Designing a nanobody against a helical surface of homoserine dehydrogenase

A surface that mixes oily and polar side chains poses a chemical problem: a binder must cover the first kind without denying the second their hydrogen bonds. Here, helices bearing leucine and isoleucine among serines, glutamine and arginine lie beside a loop with phenylalanine and histidines. The target is homoserine dehydrogenase from a hydrothermal vent metagenome, and the binder is a 117-residue nanobody.

Target sequence: MAMVKTRFKVVVLGLGRVGSTFLLKLSQIENVGIDIVAAVEKDSTALGHSIAESSNIPVYTNPREIVKLGEAIDIIFDLTGSAETRKLLRADLARAGNQHTVLVTEVMAHFIWNLMDEVGGLPDFHHDTGY

Starting nanobody: EVQLVESGGGLVQTGGSLRLSCTASGSISSFILMGWYRQVPGTQYELVAGISSDDNTDYEDSVKGRFTISRDNAKNTLYLQMNSLKPEDTGMYYCAGYNKTTKKISWGQGTQVTVSS

Predicted complex (target, then binder):
């Protein structure tokens, strides 16, 4: 039986409204099996900087800087919505010979968020909605 | 643990205004991120407006220019001023805060906003 990887090292690109909520959710659910090793955000006023600082997550301003972390990164969650950023990163990873790191689009990140809500749960608000 | 209670929701006509309040049972100065989440039936919770401990704000695109988030640390209260309301703003609004010390998210019970034509 092949060895099962139980923890993944991830990077979050974008710490705006969506990315900060995603980062926060990931950092609170231990059973997700995720270590957030870096984030990328160029806007110093983005909401998610406070969360990253509180969790001792280094924040880079240029997404190309995370390529230097090499194959230690399992997953990059791209919450920027930028096809240009994805294309640039994919090229840089290929140039570095990195065949391991996976780029995940915003759609997949939202799907994962839905899965985390099912397991780790927000408070039960539905009881009070009249249904 | 700090509890959050929302108030100020209600029924309002299109073009009207509401001010939502979120009052904490303790100090909100330890919250490094606070915000208002909205849920319309059958949808995910979305952050409508957020404010960091450094007073940086961000808004969902559909509410920019119409909604303003603010806080008063002395009153331990977070506000959402909602102007030029539209029927699509109808939903249950929840206050939330992330506490740096406890590393936990506090949620309110929600307040209903209904915007009629």
């Amino acid at each position: 039986m092949a060895m099962v990887k139980t923890r993944f090292k991830v990077v979050v690109l974008g710490l705006g409204r969506v990315g900060s909520t995603f980062l926060l959710k990931l950092s609170q659910i231990e059973n997700v099996g995720i270590d957030i090793v870096a984030a990328v955000e160029k806007d110093s006023t983005a909401l998610g900087h406070s969360i990253a600082e509180s969790s001792n997550i280094p924040v880079y301003t240029n997404p190309r800087e995370i390529v230097k972390l090499g194959e230690a990164i399992d997953i990059i969650f791209d919450l920027t919505g930028s096809a240009e950023t994805r294309k640039l990163l994919r090229a840089d990873l290929a140039r570095a010979g990195n065949q391991h790191t996976v780029l995940v689009t915003e759609v997949m990140a939202h799907f994962i968020w839905n899965l985390m809500d099912e397991v780790g749960g927000l408070p039960d608000f539905h009881h009070d909605t009249g249904y | 643990e700090v509890q959050l209670v929302e108030s100020g929701g209600g029924l309002v006509q299109t073009g009207g205004s509401l001010r939502l309040s979120c009052t904490a049972s303790g100090s909100i100065s330890s919250f490094i991120l606070m915000g208002w989440y909205r849920q319309v039936p059958g949808t995910q919770y979305e952050l409508v407006a957020g404010i960091s401990s450094d007073d940086n704000t961000d808004y969902e695109d559909s509410v920019k220019g119409r909604f303003t988030i603010s806080r008063d640390n002395a009153k331990n209260t977070l506000y959402l001023q909602m102007n030029s309301l539209k029927p699509e703003d109808t939903g249950m609004y929840y206050c939330a805060g992330y506490n740096k010390t406890t590393k936990k998210i506090s949620w309110g019970q929600g307040t209903q906003v209904t915007v009629s034509s």

All structures and outcomes are computed, with each effect inferred by comparing modelled interfaces rather than measured. Numbering runs sequentially along each chain, without an antibody scheme.

At the start, the nanobody's binding loops, CDR1 to CDR3, meet the target's helices, while its framework reaches target Arg17, Thr21 and Phe125. Each round changes the best design so far and is compared with it.

1. G50S + S52T underperforms in silico. In the starting design, Gly50 and Ser52 of CDR2 only graze target Leu47. Both changes add bulk, and the variant has no reliable modelled pose. Space may be limited here, but the two effects cannot be separated.

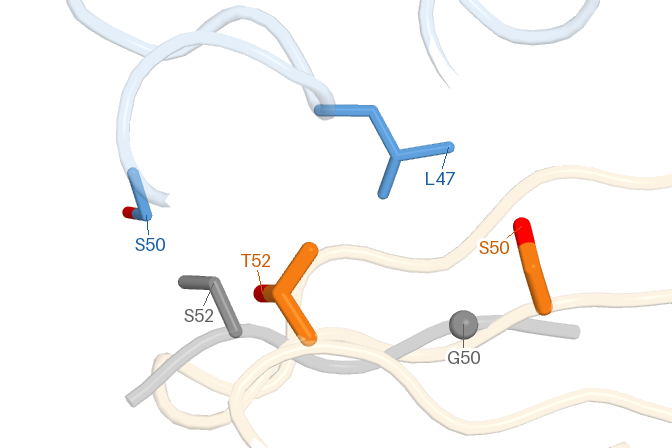
G50S + S52T near target Leu47 and Ser50, with old side chains gray, new ones orange and target residues blue. Each close-up shows one of several predicted models, with close polar atoms joined by dashes; the text goes by what most predictions agree on, which may be fewer bonds.

2. L33V + I105L leaves predicted affinity about the same. The shorter side chain at CDR1 position 33 trades target Leu47 for target Ile51, while CDR3 Leu105 keeps target Gln28 but loses Leu24. Framework Gln44 also loses its hydrogen bond to target Asn114. With no net gain, the starting design stays.

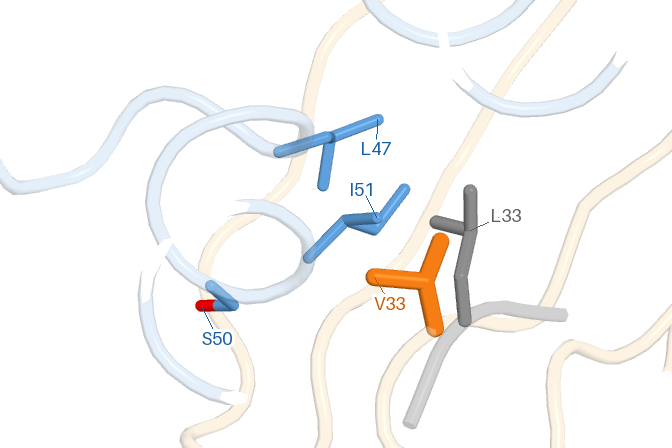
L33V beside target Leu47, Ser50 and Ile51.

3. G50D + Y98W + I105P is predicted to be harmful. CDR3 Tyr98 and Ile105 originally share target Leu24, but the variant cannot be placed with confidence. A charge near target Leu47, a larger ring and a proline's constrained backbone are all plausible liabilities.

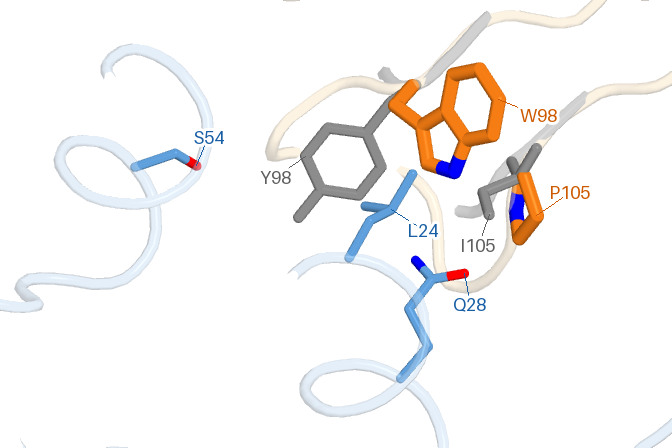
Y98W + I105P laid onto the earlier pose, with target Leu24, Gln28 and Ser54.

4. With L33V + N56Y + Y98W, predicted affinity is lower. The replaced residues rest against target Leu47, Thr45 and Leu24, respectively, and their successors' contacts are uncertain. Since Val33 is tolerated in round 2, suspicion falls on the two larger aromatic side chains.

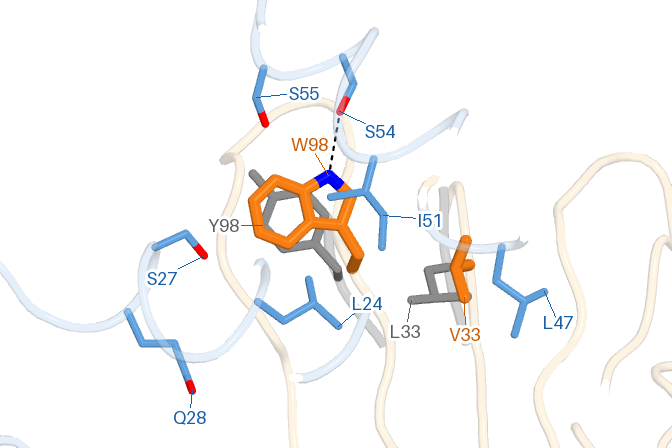
Y98W + L33V with target Leu24, Ser27, Leu47 and Ile51.

5. I32Y + G50D + I105T is expected to give a weaker binder. It exchanges the isoleucines covering target Ser50, Ile51, Leu24 and Gln28 for more polar residues and again puts a charge at binder position 50. Disrupted nonpolar packing is a possible cause, though no dependable pose emerges.

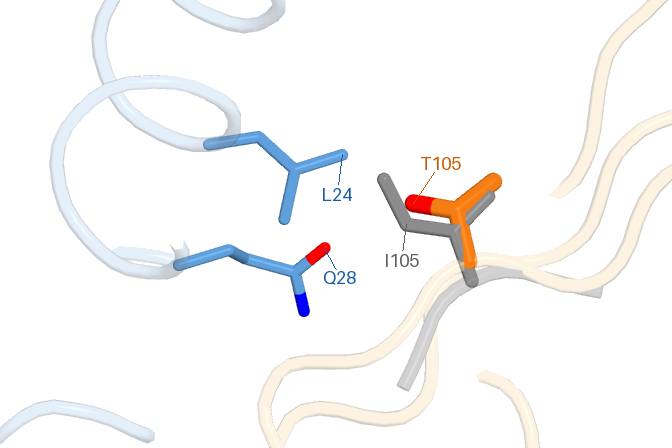
I105T laid onto the earlier pose, with target Leu24 and Gln28.

6. G50S + D58Y also underperforms in silico. CDR2 Asp58 starts out hydrogen-bonded to the backbone of target Arg17 and lying against target Leu47. A tyrosine would struggle to reproduce that geometry, but the pose is uncertain and G50S may contribute. The starting design remains in place.

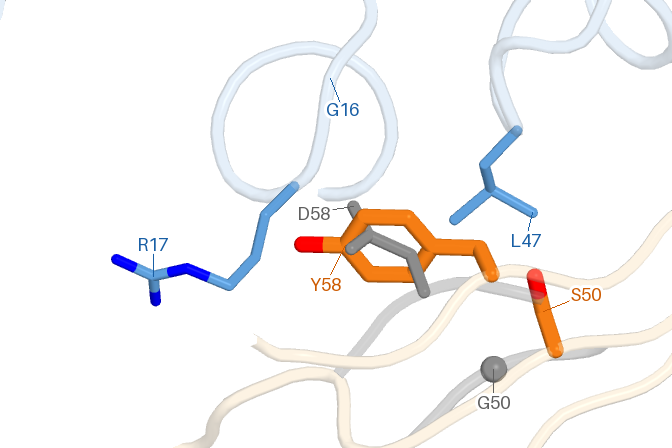
D58Y + G50S near target Gly16, Arg17 and Leu47.

7. I51L + I105A outperforms the start in silico by a wide margin. CDR2 position 51 hardly meets the target with either residue. Ala105 keeps target Leu24, gives up Gln28 and forms a backbone hydrogen bond to Ser27. Binder Tyr98, Trp107 and Gln44 gain contact with target Ser27, Lys25 and His110, respectively, although binder Lys103 loses its backbone bond to Gln28. The small alanine may let CDR3 settle closer, but its effect is not isolated. Both changes are carried forward.

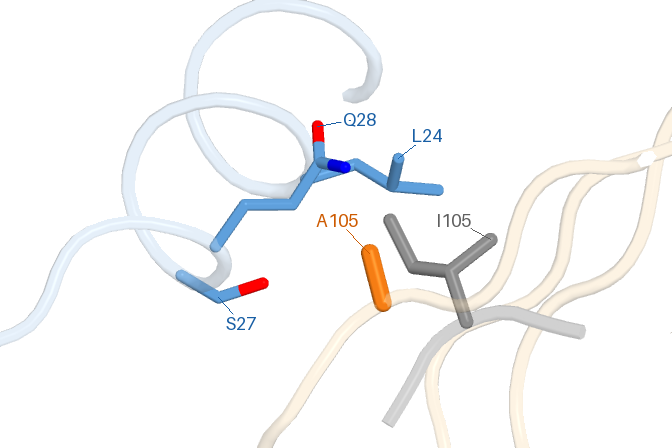
I105A beside target Leu24, Ser27 and Gln28.

8. Predicted affinity is far lower for D58R + K104M. Methionine cannot keep the salt bridge between CDR3 Lys104 and target Glu30, and Arg58 brings positive charge toward target Arg17, where aspartate previously lies. Either could explain why the model finds no convincing pose.

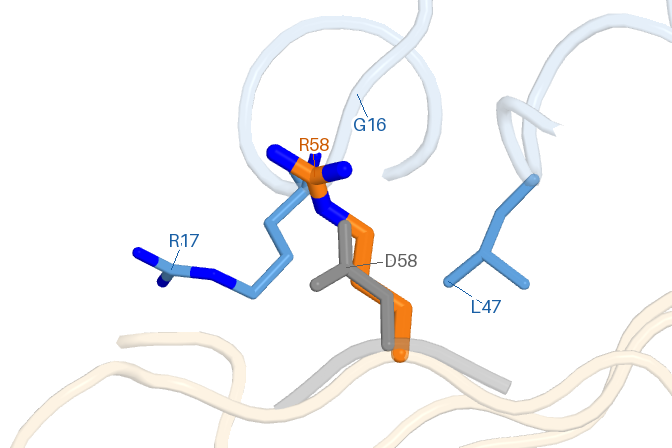
D58R laid onto the earlier pose, with target Gly16, Arg17 and Leu47.

9. L33F + S53D + K104R is predicted to be helpful. Phe33 retains target Leu47 and Ile51 and extends to Leu24, so one ring spans nonpolar residues from two helices. CDR2 Asp53 hydrogen-bonds to target Ser50, where serine has no steady contact. Arg104 trades the Glu30 salt bridge for hydrogen bonds to the backbone of target Ser27 and Gln28. These gains apparently outweigh the loss of binder Ile32's backbone bond to target Ser50 and of Trp107's contact with target Lys25. The trio joins the best design so far.

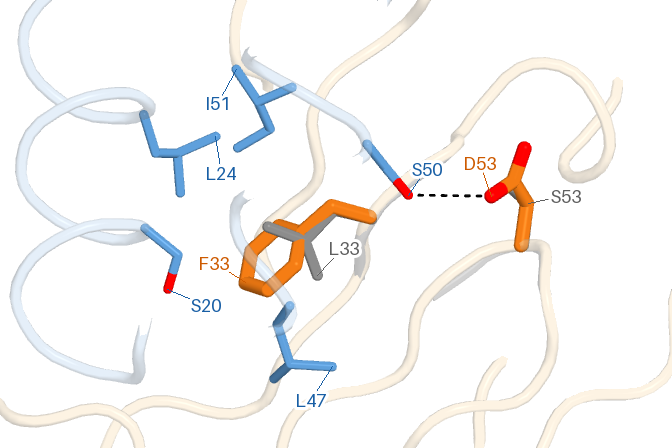
L33F + S53D with target Ser20, Leu24, Leu47, Ser50 and Ile51.

10. S52T + K103Q is expected to weaken binding. Gln103 preserves lysine's hydrogen bond to the backbone of target Ser54, Thr52 now presses on target Leu47, and CDR3 gains contacts with target Leu24 and Ser27. However, binder Asp53 loses its bond to target Ser50, perhaps because the neighbouring threonine displaces it.

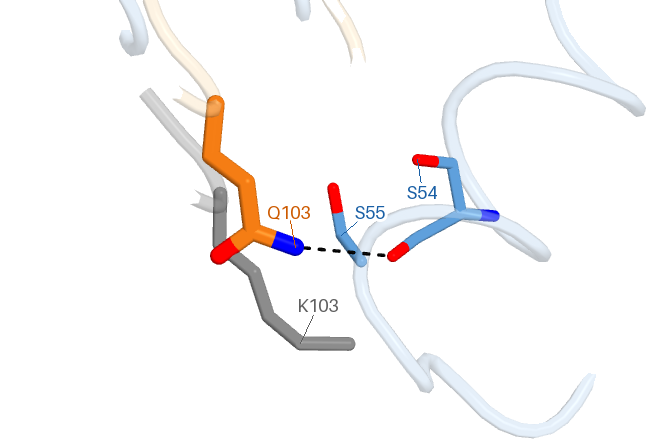
K103Q beside target Ser54 and Ser55.

11. G50A + Y59R underperforms in silico. Ala50, like glycine, only brushes target Leu47. CDR2 Arg59 makes a backbone hydrogen bond to target Arg17, which tyrosine scarcely reaches, and binder Asp58 gains a salt bridge there. The Asp53 bond to target Ser50 disappears again, suggesting that gains at Arg17 do not offset a disturbance of CDR2.

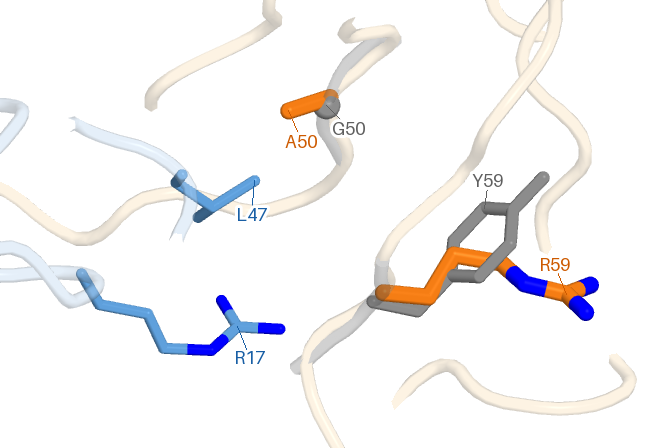
Y59R + G50A near target Arg17 and Leu47, with the old binder laid onto the new pose.

12. T57I + Y98P + A105L is predicted to be very harmful, and its pose is unresolved. CDR2 Thr57 has little contact to lose. Tyr98, however, lies against target Ser27 and Ile51 and hydrogen-bonds to Ser55, a reach that proline lacks. Leucine may also crowd the place where Ala105 meets target Leu24, Ser27 and Gln28.

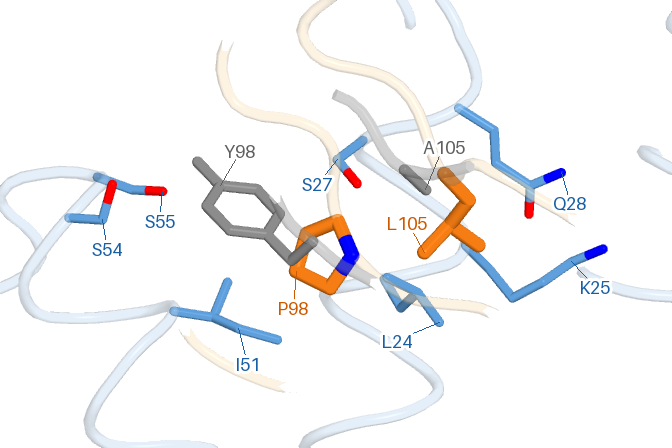
A105L + Y98P laid onto the earlier pose, with target Leu24, Ser27, Gln28, Ile51 and Ser55.

13. For L51G + T57V, predicted affinity is lower. Neither position has much direct contact before or after, yet the nanobody shifts. It gains bonds to target Arg17, but binder Asp53, Asn56 and Trp107 lose their contacts with target Ser50, Thr45 and Gln28, respectively. The replaced residues may support CDR2's shape from within.

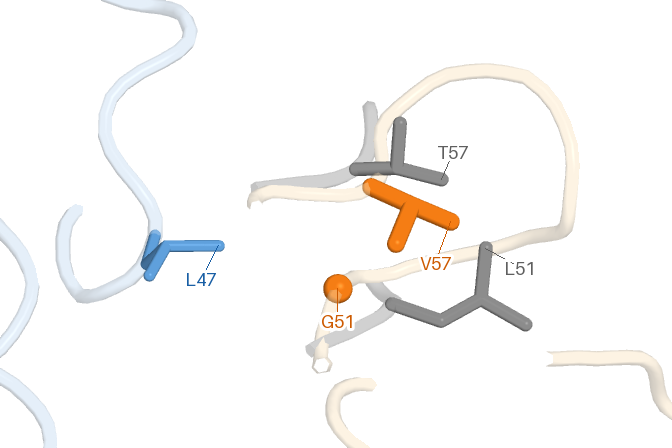
L51G + T57V near target Leu47.

14. I32V + Y98F is expected to make a stronger binder. CDR1 Val32 touches target Ser50 as isoleucine does. Without its hydroxyl, ring 98 loses the bond to target Ser55 but adds Leu24 to its contacts with Ser27 and Ile51. Binder Phe33 also reaches target Ser20, and Trp107 reaches Phe125. Closer nonpolar packing seems to repay the lost bond, and both changes are kept.

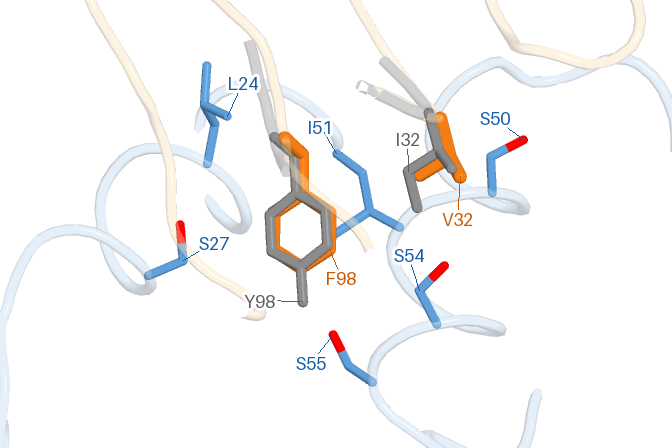
Y98F + I32V with target Leu24, Ser27, Ser50, Ile51 and Ser55.

15. F33L + S52T + A105I underperforms heavily in silico. Leu33 holds target Leu47 and Ile51 but no longer reaches Ser20 or Leu24. Ile105 loses alanine's backbone bond to target Ser27, and Thr52 leans on target Leu47. Binder Asp53, Arg104 and Gln44 lose contacts with target Ser50, Gln28 and His110, respectively, so the damage appears widespread.

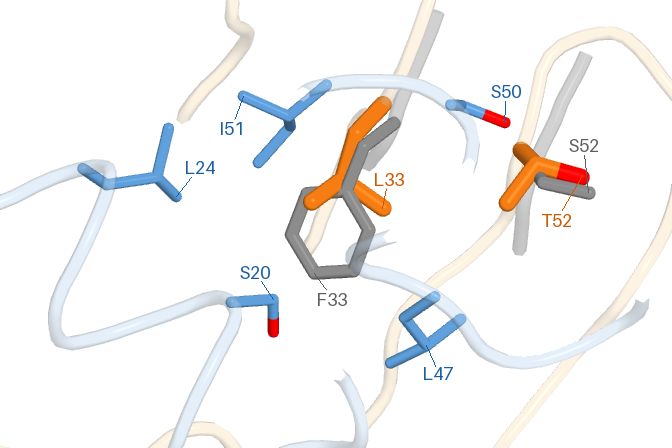
F33L + S52T with target Ser20, Leu24, Leu47, Ser50 and Ile51.

16. S52T + K103Q + A105V lowers predicted affinity. Thr52 makes fuller contact with target Leu47 and Ser50, and Gln103 adds a hydrogen bond to Ser55. Yet Val105 lacks the backbone bond to target Ser27, and binder Asp53 and Arg104 lose their bonds to target Ser50 and Gln28. As in round 15, branched side chains may hold the loops off the helices.

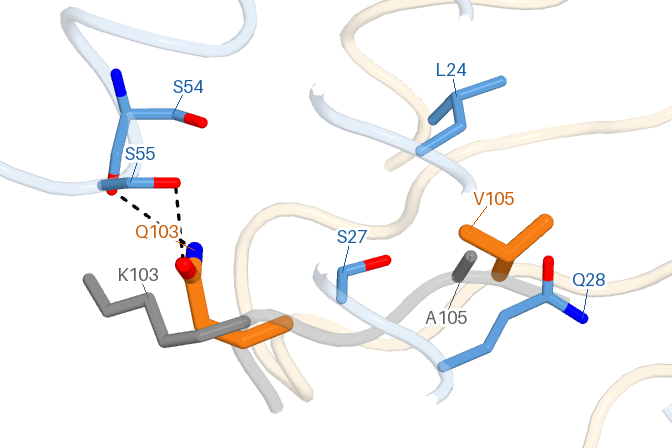
A105V + K103Q with target Leu24, Ser27, Gln28, Ser54 and Ser55.

17. G97I + F98M + A105K is expected to be a much weaker binder. Within CDR3, it enlarges two small residues near target Leu24 and replaces the ring that spans target Leu24, Ser27 and Ile51 with a flexible chain. Crowding and lost packing are plausible, but no trustworthy pose distinguishes them.

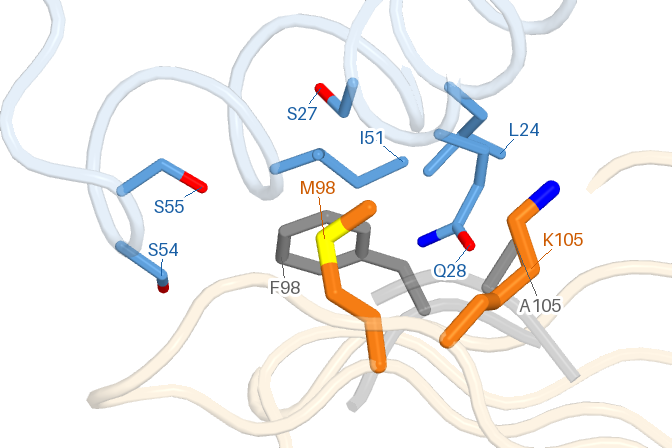
F98M + A105K laid onto the earlier pose, with target Leu24, Ser27, Gln28 and Ile51.

18. With G50N + S52N, predicted affinity falls sharply. Asn50 only skims target Leu47, and Asn52 has no steady contact. Despite new bonds elsewhere, including one to target Arg17, binder Phe33 loses target Ser20 and Leu47, and Asp53 loses target Ser50. The larger amides probably unsettle their neighbours while contributing little themselves.

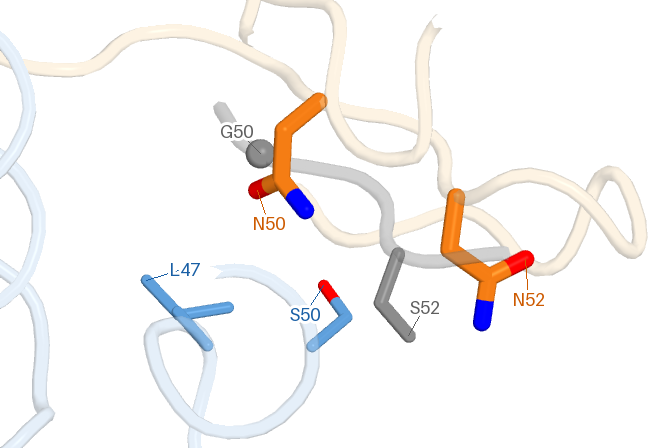
G50N + S52N near target Leu47 and Ser50.

The best design overall comes from round 14 and carries I32V + L33F + I51L + S53D + Y98F + K104R + I105A. Its modelled interface is confident, and its predicted affinity is far higher than that of the start.

Final nanobody: EVQLVESGGGLVQTGGSLRLSCTASGSISSFVFMGWYRQVPGTQYELVAGLSDDDNTDYEDSVKGRFTISRDNAKNTLYLQMNSLKPEDTGMYYCAGFNKTTKRASWGQGTQVTVSS

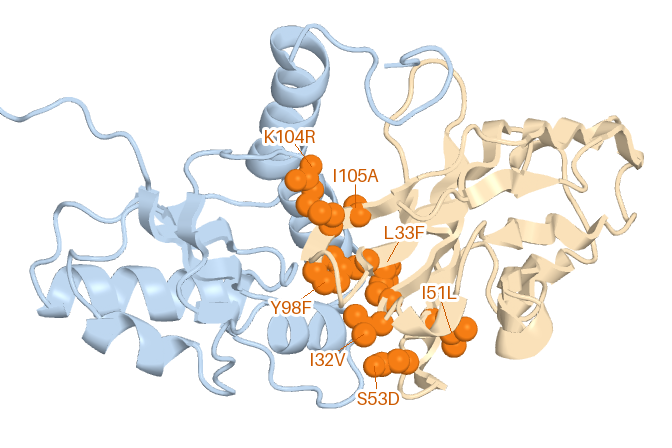
The whole final complex, with the target pale blue, the binder pale orange and side chains that differ from the start as orange spheres.

For this target, the predictions favor phenylalanines at binder positions 33 and 98, together covering target Leu24, Leu47 and Ile51. They favor alanine at 105, whose backbone bonds to target Ser27. Around this core, binder Asp53 bonds to target Ser50, while Lys103 and Arg104 bond to the target backbone at Ser54 and Gln28. Binder Asp58 lies against target Arg17, and framework Tyr37 and Trp107 engage target Thr21 and the region from Leu24 and Gln28 to Phe125 and His126.

The predictions disfavor enlarging binder Gly50 or Ser52, restoring bulk at 105, removing either phenylalanine ring, stripping the side chain from binder Leu51, or putting arginine or tyrosine at 58. Because the changes come in groups, these preferences remain inferences. Their common thread is a nonpolar center covered by flat rings, with small neighbours that leave room for the surrounding hydrogen bonds.